Mutations in a 72-residue minibinder against a DUF1877 domain-containing protein

The target is a DUF1877 domain-containing protein from Oscillospiraceae.

Target sequence: MSCLGVLFAVPEDVVRKLGDMPLEERPGYISEELEDEYFEEYPERTYELDKSWDAMHRLLTDGTLCFGGEGPLAKAVLGGEVLYFDDDHDDYIITAKTPDEVRKVYEALLGLEDSDIKRRYFAIPADEYEDKGEEDFEYTLEYLQDSLSFWRYAAEHGLWVLFTADQ

Starting binder sequence: RRSREEFSERERELLVEFERIPIKYFGGFLREVREERGGRRFSLDELFELYMEYRERFARFVRDVKEGRRSQ

This is the structural model for those sequences.
Amino acid sequence: MSCLGVLFAVPEDVVRKLGDMPLEERPGYISEELEDEYFEEYPERTYELDKSWDAMHRLLTDGTLCFGGEGPLAKAVLGGEVLYFDDDHDDYIITAKTPDEVRKVYEALLGLEDSDIKRRYFAIPADEYEDKGEEDFEYTLEYLQDSLSFWRYAAEHGLWVLFTADQ
Amino acid sequence: RRSREEFSERERELLVEFERIPIKYFGGFLREVREERGGRRFSLDELFELYMEYRERFARFVRDVKEGRRSQ
């Protein structure tokens, strides 16, 4: 997985528009309309995860990349409603979290201590995550910690959150 | 397209199963099914319906990959 991850805090009408448009148009809407507008005009409604989303999802869950899982931490990255997943060379993912789920994610992230995050990270099987190591852990931890202001903003404003992964 | 609110209790159970499959296994299986169906791309809505249709076959696929009899 070498995709670059991004989080967007969006109003419900954006999610509805995505869900109503043809599948093949959804990645283009993200890259051509949403990203252009939000990075320039609404930077507080965006958070770039870079490559950290892979290890981040694993450490917040059971170590695997899947769309489901128990509890709110499963929805910080991959979890939620799947709006796009291609099984071939168009390796693009879009998932959506409701405002209620966003608030629960934020509260759960606040409850994590750095020592718990480290323990979870190093529990990831090395044969499932090739980049595992101290440098990657520090990179992932920094992105996770720095995401808290994004989650707070989204939760306080009653927004949905989209996770996107682009290869 | 059906919303999750329209799903029966059994369908919701199957959705939970579907969402717990590591994504690395799902891609290989979908590619095989797509080849059988003439190479057509599947919509997002079709992914879960495909899972429901091929549930036992998909379970065998995952088991075979985990046991080294098949590649992802």
């Amino acid at each position: 997985m070498s995709c670059l991850g991004v989080l967007f805090a969006v109003p419900e009408d954006v999610v509805r528009k995505l869900g109503d448009m043809p599948l093949e148009e959804r990645p283009g809407y993200i890259s051509e309309e949403l990203e252009d507008e939000y990075f320039e005009e609404y930077p507080e409604r965006t958070y770039e995860l870079d490559k950290s989303w892979d290890a981040m999802h694993r450490l917040l869950t059971d170590g695997t990349l899947c769309f489901g899982g128990e509890g709110p931490l499963a929805k910080a990255v991959l979890g939620g409603e799947v709006l796009y997943f291609d099984d071939d060379h168009d390796d693009y993912i879009i998932t959506a979290k409701t405002p209620d789920e966003v608030r629960k994610v934020y509260e759960a992230l606040l409850g994590l201590e750095d020592s718990d995050i480290k323990r979870r990270y190093f529990a990831i099987p090395a044969d499932e995550y090739e980049d595992k190591g101290e440098e990657d852990f520090e990179y992932t931890l920094e992105y996770l910690q720095d995401s808290l202001s994004f989650w707070r903003y989204a939760a306080e404003h009653g927004l949905w959150v989209l996770f996107t992964a682009d290869q | 397209r059906r919303s999750r609110e329209e799903f029966s209790e059994r369908e919701r159970e199957l959705l939970v199963e579907f969402e717990r499959i590591p994504i690395k296994y799902f891609g290989g299986f979908l590619r095989e099914v797509r080849e059988e169906r003439g190479g057509r791309r599947f919509s997002l809505d079709e992914l879960f319906e495909l899972y429901m249709e091929y549930r036992e076959r998909f379970a065998r696929f995952v088991r075979d990959v985990k046991e080294g009899r098949r590649s992802q």

All structures here are computed models, and the binding outcomes drawn from them are predictions rather than measurements.

Trial 1 makes E19→I in the first helix of the starting binder, and for predicted binding the mutation is strongly detrimental. E19 forms backbone-to-backbone hydrogen bonds with target F67 and G68, whereas the variant cannot be placed reliably on the target. Isoleucine branches close to the main chain and may disturb the geometry these bonds need. The starting binder remains the template, meaning the best design so far, on which each trial is built.

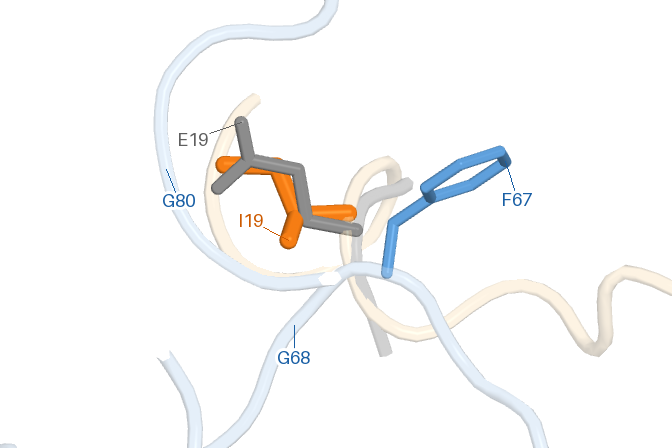
E19→I beside target F67, G68 and G80, with the old side chain gray, the new one orange and target residues blue. Throughout, dashed lines are the polar contacts of just the one model drawn; some don't hold up in repeat predictions, and the text doesn't count them.

In trial 2, once I23→E is made, the modelled interaction is severely undermined. I23, in the binder's second helix, rests against target M1, L65, F67 and F85 and shares a backbone hydrogen bond with L65. The variant has no dependable pose, plausibly because burying a carboxylate among nonpolar side chains is costly. It is discarded.

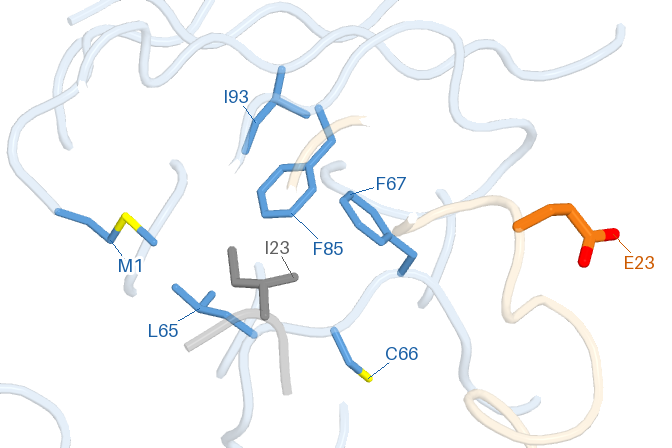
I23→E overlaid on the template's pose, near target M1, L65, F67 and F85.

With I23→S and R34→K in place in trial 3, predicted binding falls sharply. No clear binding mode emerges, and neither mutation is kept. Serine lacks the nonpolar bulk of I23, while lysine retains the charge with which R34, also in the second helix, pairs with target D87 and D88. That makes serine the likelier cause, although the two effects are not separated.

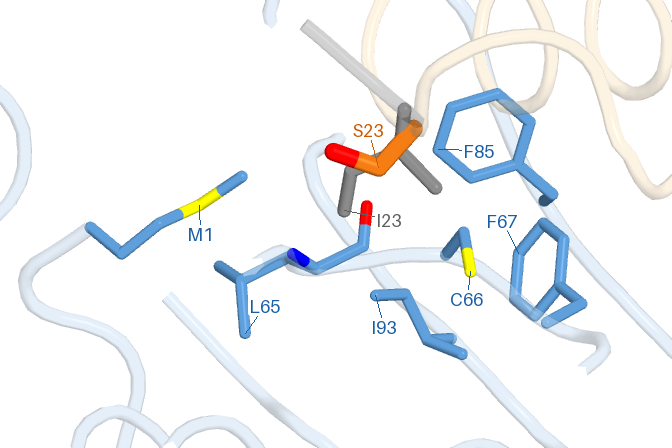
I23→S overlaid on the template's pose, near target M1, L65, F67 and F85.

In trial 4, the complex bearing G27→Y is predicted to be far looser than the template's. G27, in the second helix, only grazes target D87, and the variant's placement is uncertain. There may be too little room for an aromatic ring between the helix and this target loop. Glycine stays.

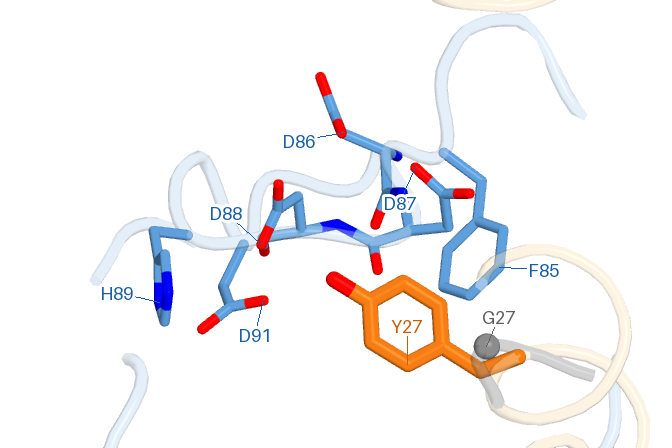
G27→Y overlaid on the template's pose, near target F85, D86, D87 and D88.

Against the template, F26→L in trial 5 is expected to win on binding. F26, in the second helix, touches only target F85, whereas leucine meets both F67 and F85. Binder P22 also gains a contact with target T64. The smaller, aliphatic side chain appears to fit the two target rings better while keeping the site hydrophobic. L26 enters the template.

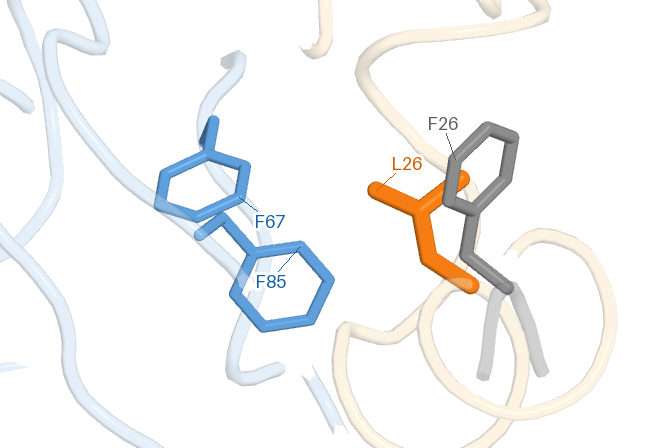
F26→L with target F67 and F85.

Trial 6 combines V33→L and R41→M, and for predicted binding the pair is beneficial. Position 33, in the second helix, has no persistent target contact with either side chain. In the following binder loop, R41 gives up a hydrogen bond to target Y84 and a salt bridge with D86, and methionine instead lies against target L23, E24 and Y84. The contacts point to position 41, but this trial alone cannot divide the credit. Both mutations are carried forward.

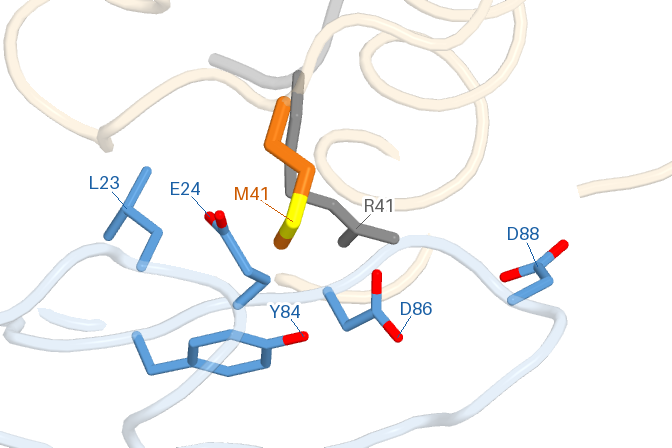
R41→M with target L23, E24, Y84 and D86.

Once M41→R is made in trial 7, the computed interaction is weakened. Arginine recovers its bonds to target Y84 and D86 but loses the packing against target L23, E24 and Y84. Because binder L33 is unchanged, this reversal isolates a benefit of methionine, which the template retains. Covering this surface with a nonpolar chain may be worth more than polar bonds that compete with water.

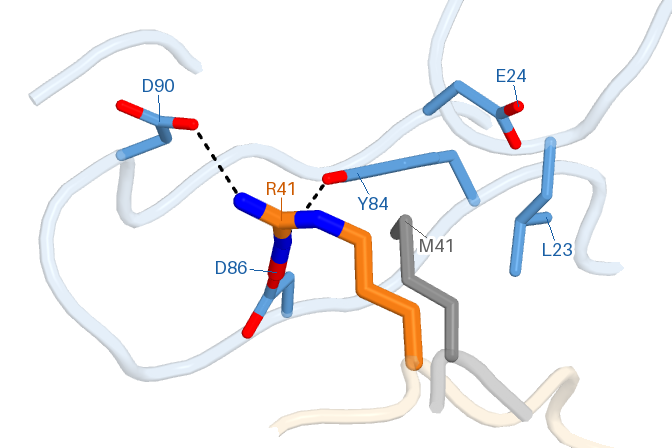
M41→R with target L23, E24, Y84 and D86.

With L44→M in place in trial 8, predicted binding rises. L44, in the binder's third helix, contacts target F67 and V82, and methionine keeps both while extending to F85. Its longer, unbranched chain presumably reaches further into the aromatic patch that binder I23 and L26 already share. M44 joins the template.

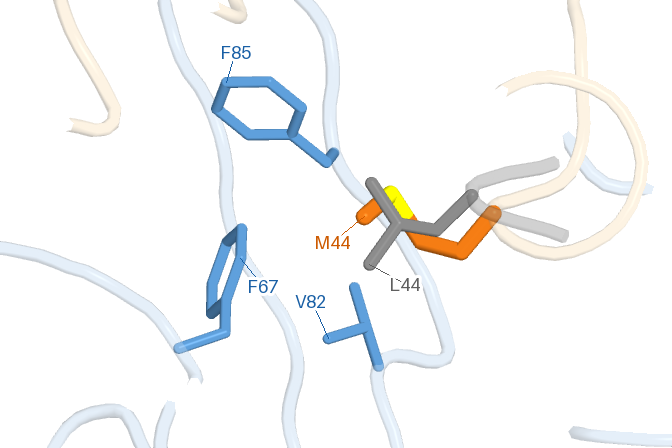
L44→M with target F67, V82 and F85.

In trial 9, the complex bearing E19→Y and I23→W is predicted to be much looser than the template's. Both positions keep their backbone hydrogen bonds, and Y19 adds packing against target F67 and V82. W23 still touches target L65 and F85 but exchanges C66 and F67 for W53, L78 and I93, while binder R20 loses its contact with target C66. The bulky indole may fit poorly despite its new neighbours, though this pair alone cannot assign the loss. Neither mutation is kept.

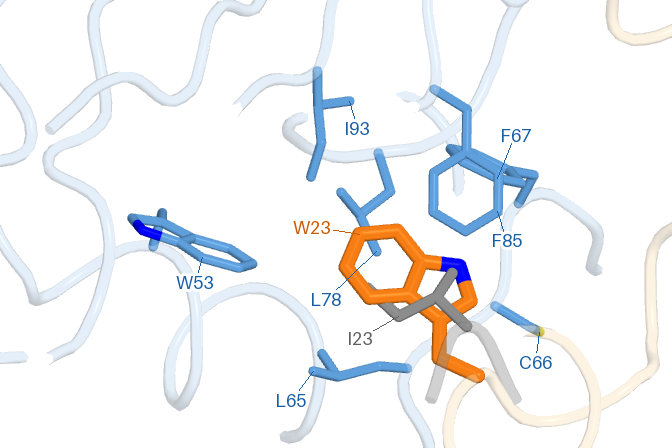
I23→W with target W53, L65, F67, L78, F85 and I93.

Against the template, I23→L in trial 10 is expected to tie on binding. Leucine preserves the backbone bond to target L65 and the packing against L65, C66, F67 and F85, and it also reaches L78. An aliphatic side chain of the same size evidently serves about as well, with no clear return on the added contact. The template keeps I23.

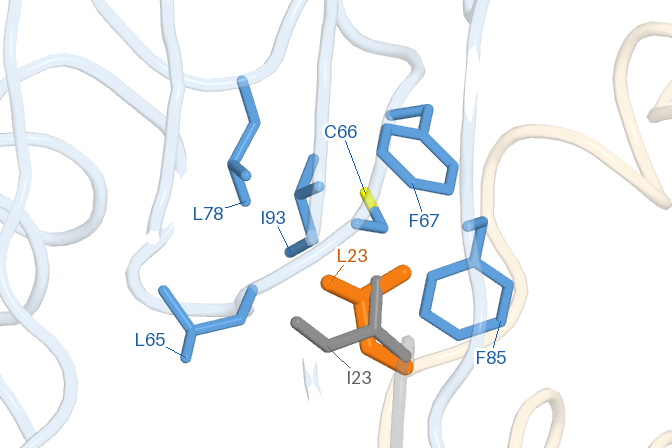
I23→L with target L65, C66, F67, L78 and F85.

For predicted binding, E19→D in trial 11 is neutral. Aspartate is shorter by a methylene group but makes the same backbone hydrogen bonds with target F67 and G68. Side-chain reach probably matters little to a contact made by the main chain. E19 is retained.

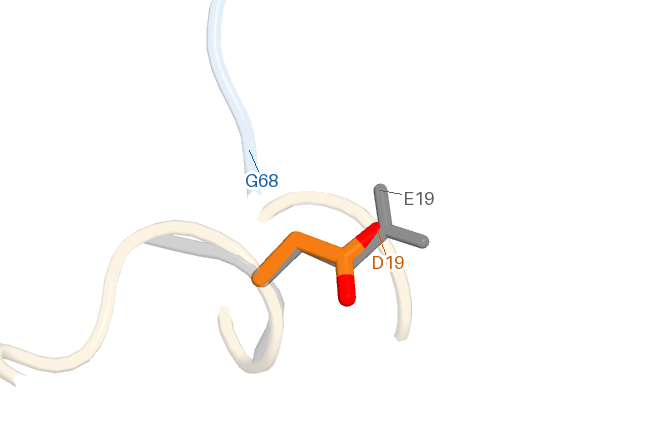
E19→D with target G68.

Once R20→L and R34→H are made in trial 12, the modelled interaction is undermined. R20, in the first helix, forms a salt bridge with target D62 and leans on C66, whereas leucine touches G68. H34 loses the arginine's salt bridge with target D86 and only brushes D88 and H89, although binder R31 gains a contact with D88. Either lost charge pair could account for the decline, and the template is unchanged.

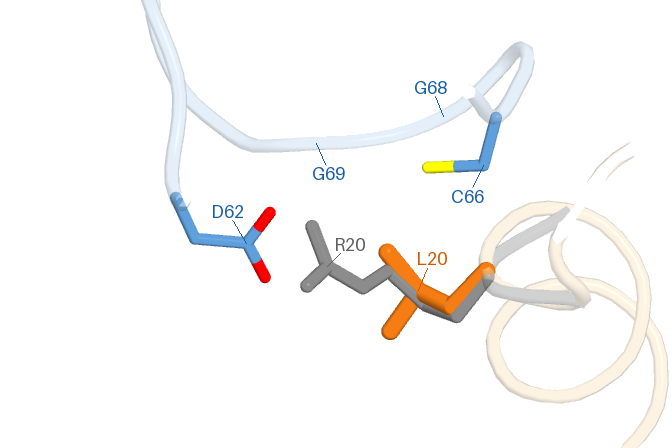
R20→L with target D62, C66, G68 and G69.

With R20→Y and L30→Y in place in trial 13, predicted binding stays about level. Y20 trades target D62 and C66 for packing against G68 and G69 and hydrogen bonds to the backbone of G69 and E70. In the second helix, position 30 shifts from target F85 to D86, which binder M41 now also touches. The mutations may each be neutral or may offset one another, and neither is adopted.

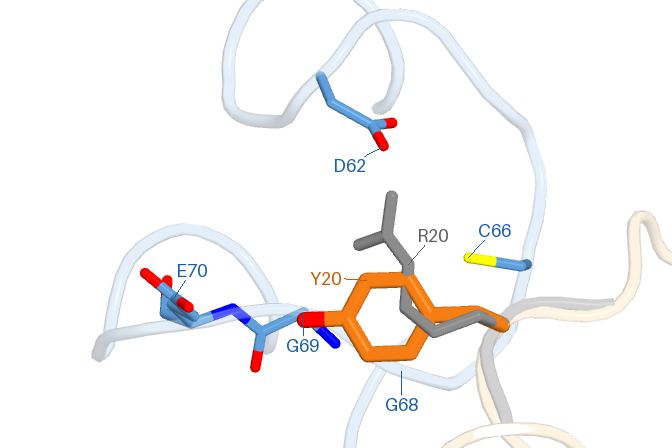
R20→Y with target D62, C66, G68, G69 and E70.

In trial 14, the complex bearing L26→D is expected to be far looser than the template's. Leucine sits against target F67 and F85, while the aspartate variant yields no trustworthy pose. As at binder position 23, a charge seems poorly suited to a surface of nonpolar side chains, which cannot replace the water it must shed. L26 stays.

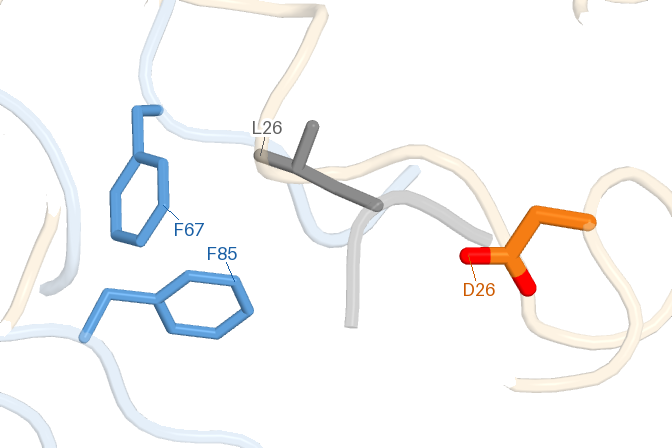
L26→D overlaid on the template's pose, near target F67 and F85.

Against the template, R20→H in trial 15 is predicted to tie. Histidine gives up target D62 and C66, rests on G68 and forms a hydrogen bond to the backbone of G69. Either the new contacts compensate or the original salt bridge contributes little. The template keeps R20.

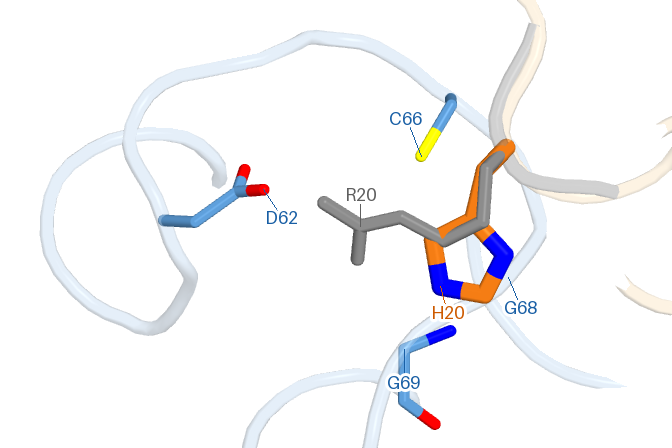
R20→H with target D62, C66, G68 and G69.

Trial 16 makes R20→L alone, and for computed binding it is neutral. Leucine again exchanges target D62 and C66 for G68, and binder M41 picks up target D86. The mutation is not adopted, but it clarifies trial 12. The decline there is probably due to R34→H, since a shorter, mostly uncharged histidine cannot maintain the salt bridge with target D86.

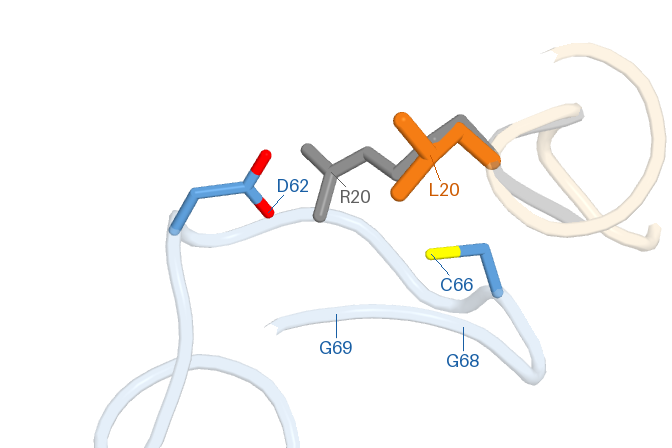
R20→L with target D62, C66, G68 and G69.

Once E19→S is made in trial 17, the predicted interaction is preserved at about the template's level. Serine keeps the backbone hydrogen bond with target G68 but not that with F67. Elsewhere, binder M41 gains target D86 and binder R20 loses its packing against target C66. A negative charge at position 19 thus seems dispensable, though E19 remains in the template.

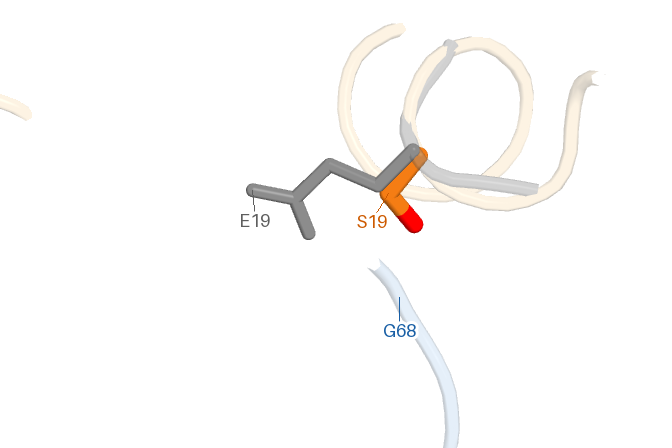
E19→S with target G68.

With R20→Q in place in trial 18, modelled binding holds steady. Glutamine makes no salt bridge with target D62 and only skims C66. Since no new contact replaces those of arginine, this side chain probably contributes little, which also fits the histidine and leucine results. The template is unchanged.

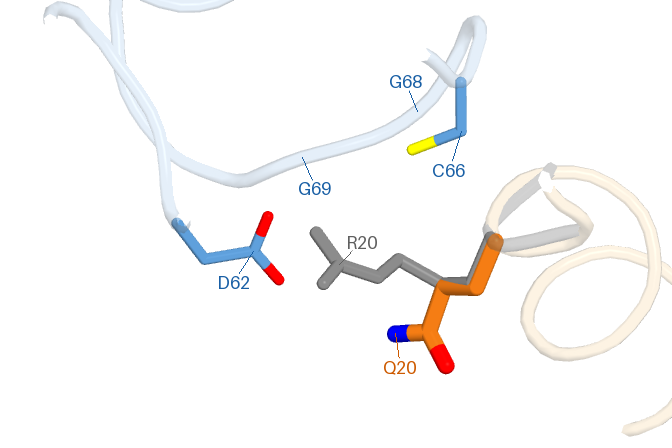
R20→Q with target D62, C66, G68 and G69.

In trial 19, the complex bearing E19→Y alone is predicted to be about as tight as the template's. Tyrosine keeps the backbone bonds with target F67 and G68 and adds packing against F67, but it is not adopted. Its tolerance here implicates I23→W in the large loss of trial 9. It also suggests that the difficulty with isoleucine at position 19 is branching near the backbone rather than size.

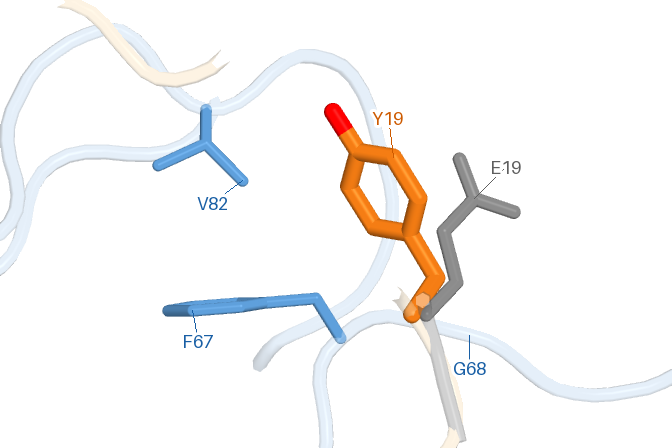
E19→Y with target F67, G68 and V82.

The best design overall is the template established in trial 8, which carries F26→L, V33→L, R41→M and L44→M. It is predicted to bind far better than the starting binder, and its interface is modelled with confidence.

Final binder sequence: RRSREEFSERERELLVEFERIPIKYLGGFLRELREERGGRMFSMDELFELYMEYRERFARFVRDVKEGRRSQ

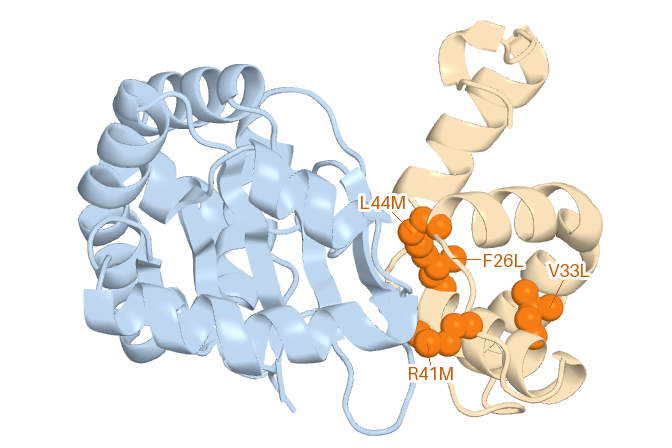
The final complex, with the target pale blue, the binder pale orange and the side chains that differ from the start as orange spheres.

The predictions favor a binder that covers the target's hydrophobic patch at L65, F67, V82 and F85 with nonpolar side chains of moderate size. On the binder, this means isoleucine or leucine at position 23, leucine rather than phenylalanine at 26, and methionine rather than leucine at 44. Methionine at binder position 41 extends the packing to target L23, E24 and Y84 and is preferred to arginine. Arginine appears worth keeping at binder position 34, opposite target D86, while the contribution of binder L33 is unresolved.

Binder position 19 pairs with the target loop at F67 and G68 through its backbone and accepts glutamate, aspartate, serine or tyrosine. Position 20 is similarly permissive, and no substitution tried at either site improves predicted binding. The models disfavor isoleucine at 19, acidic residues at 23 or 26, and tyrosine in place of glycine at 27. By inference from paired mutations, they also disfavor serine or tryptophan at 23 and histidine at 34.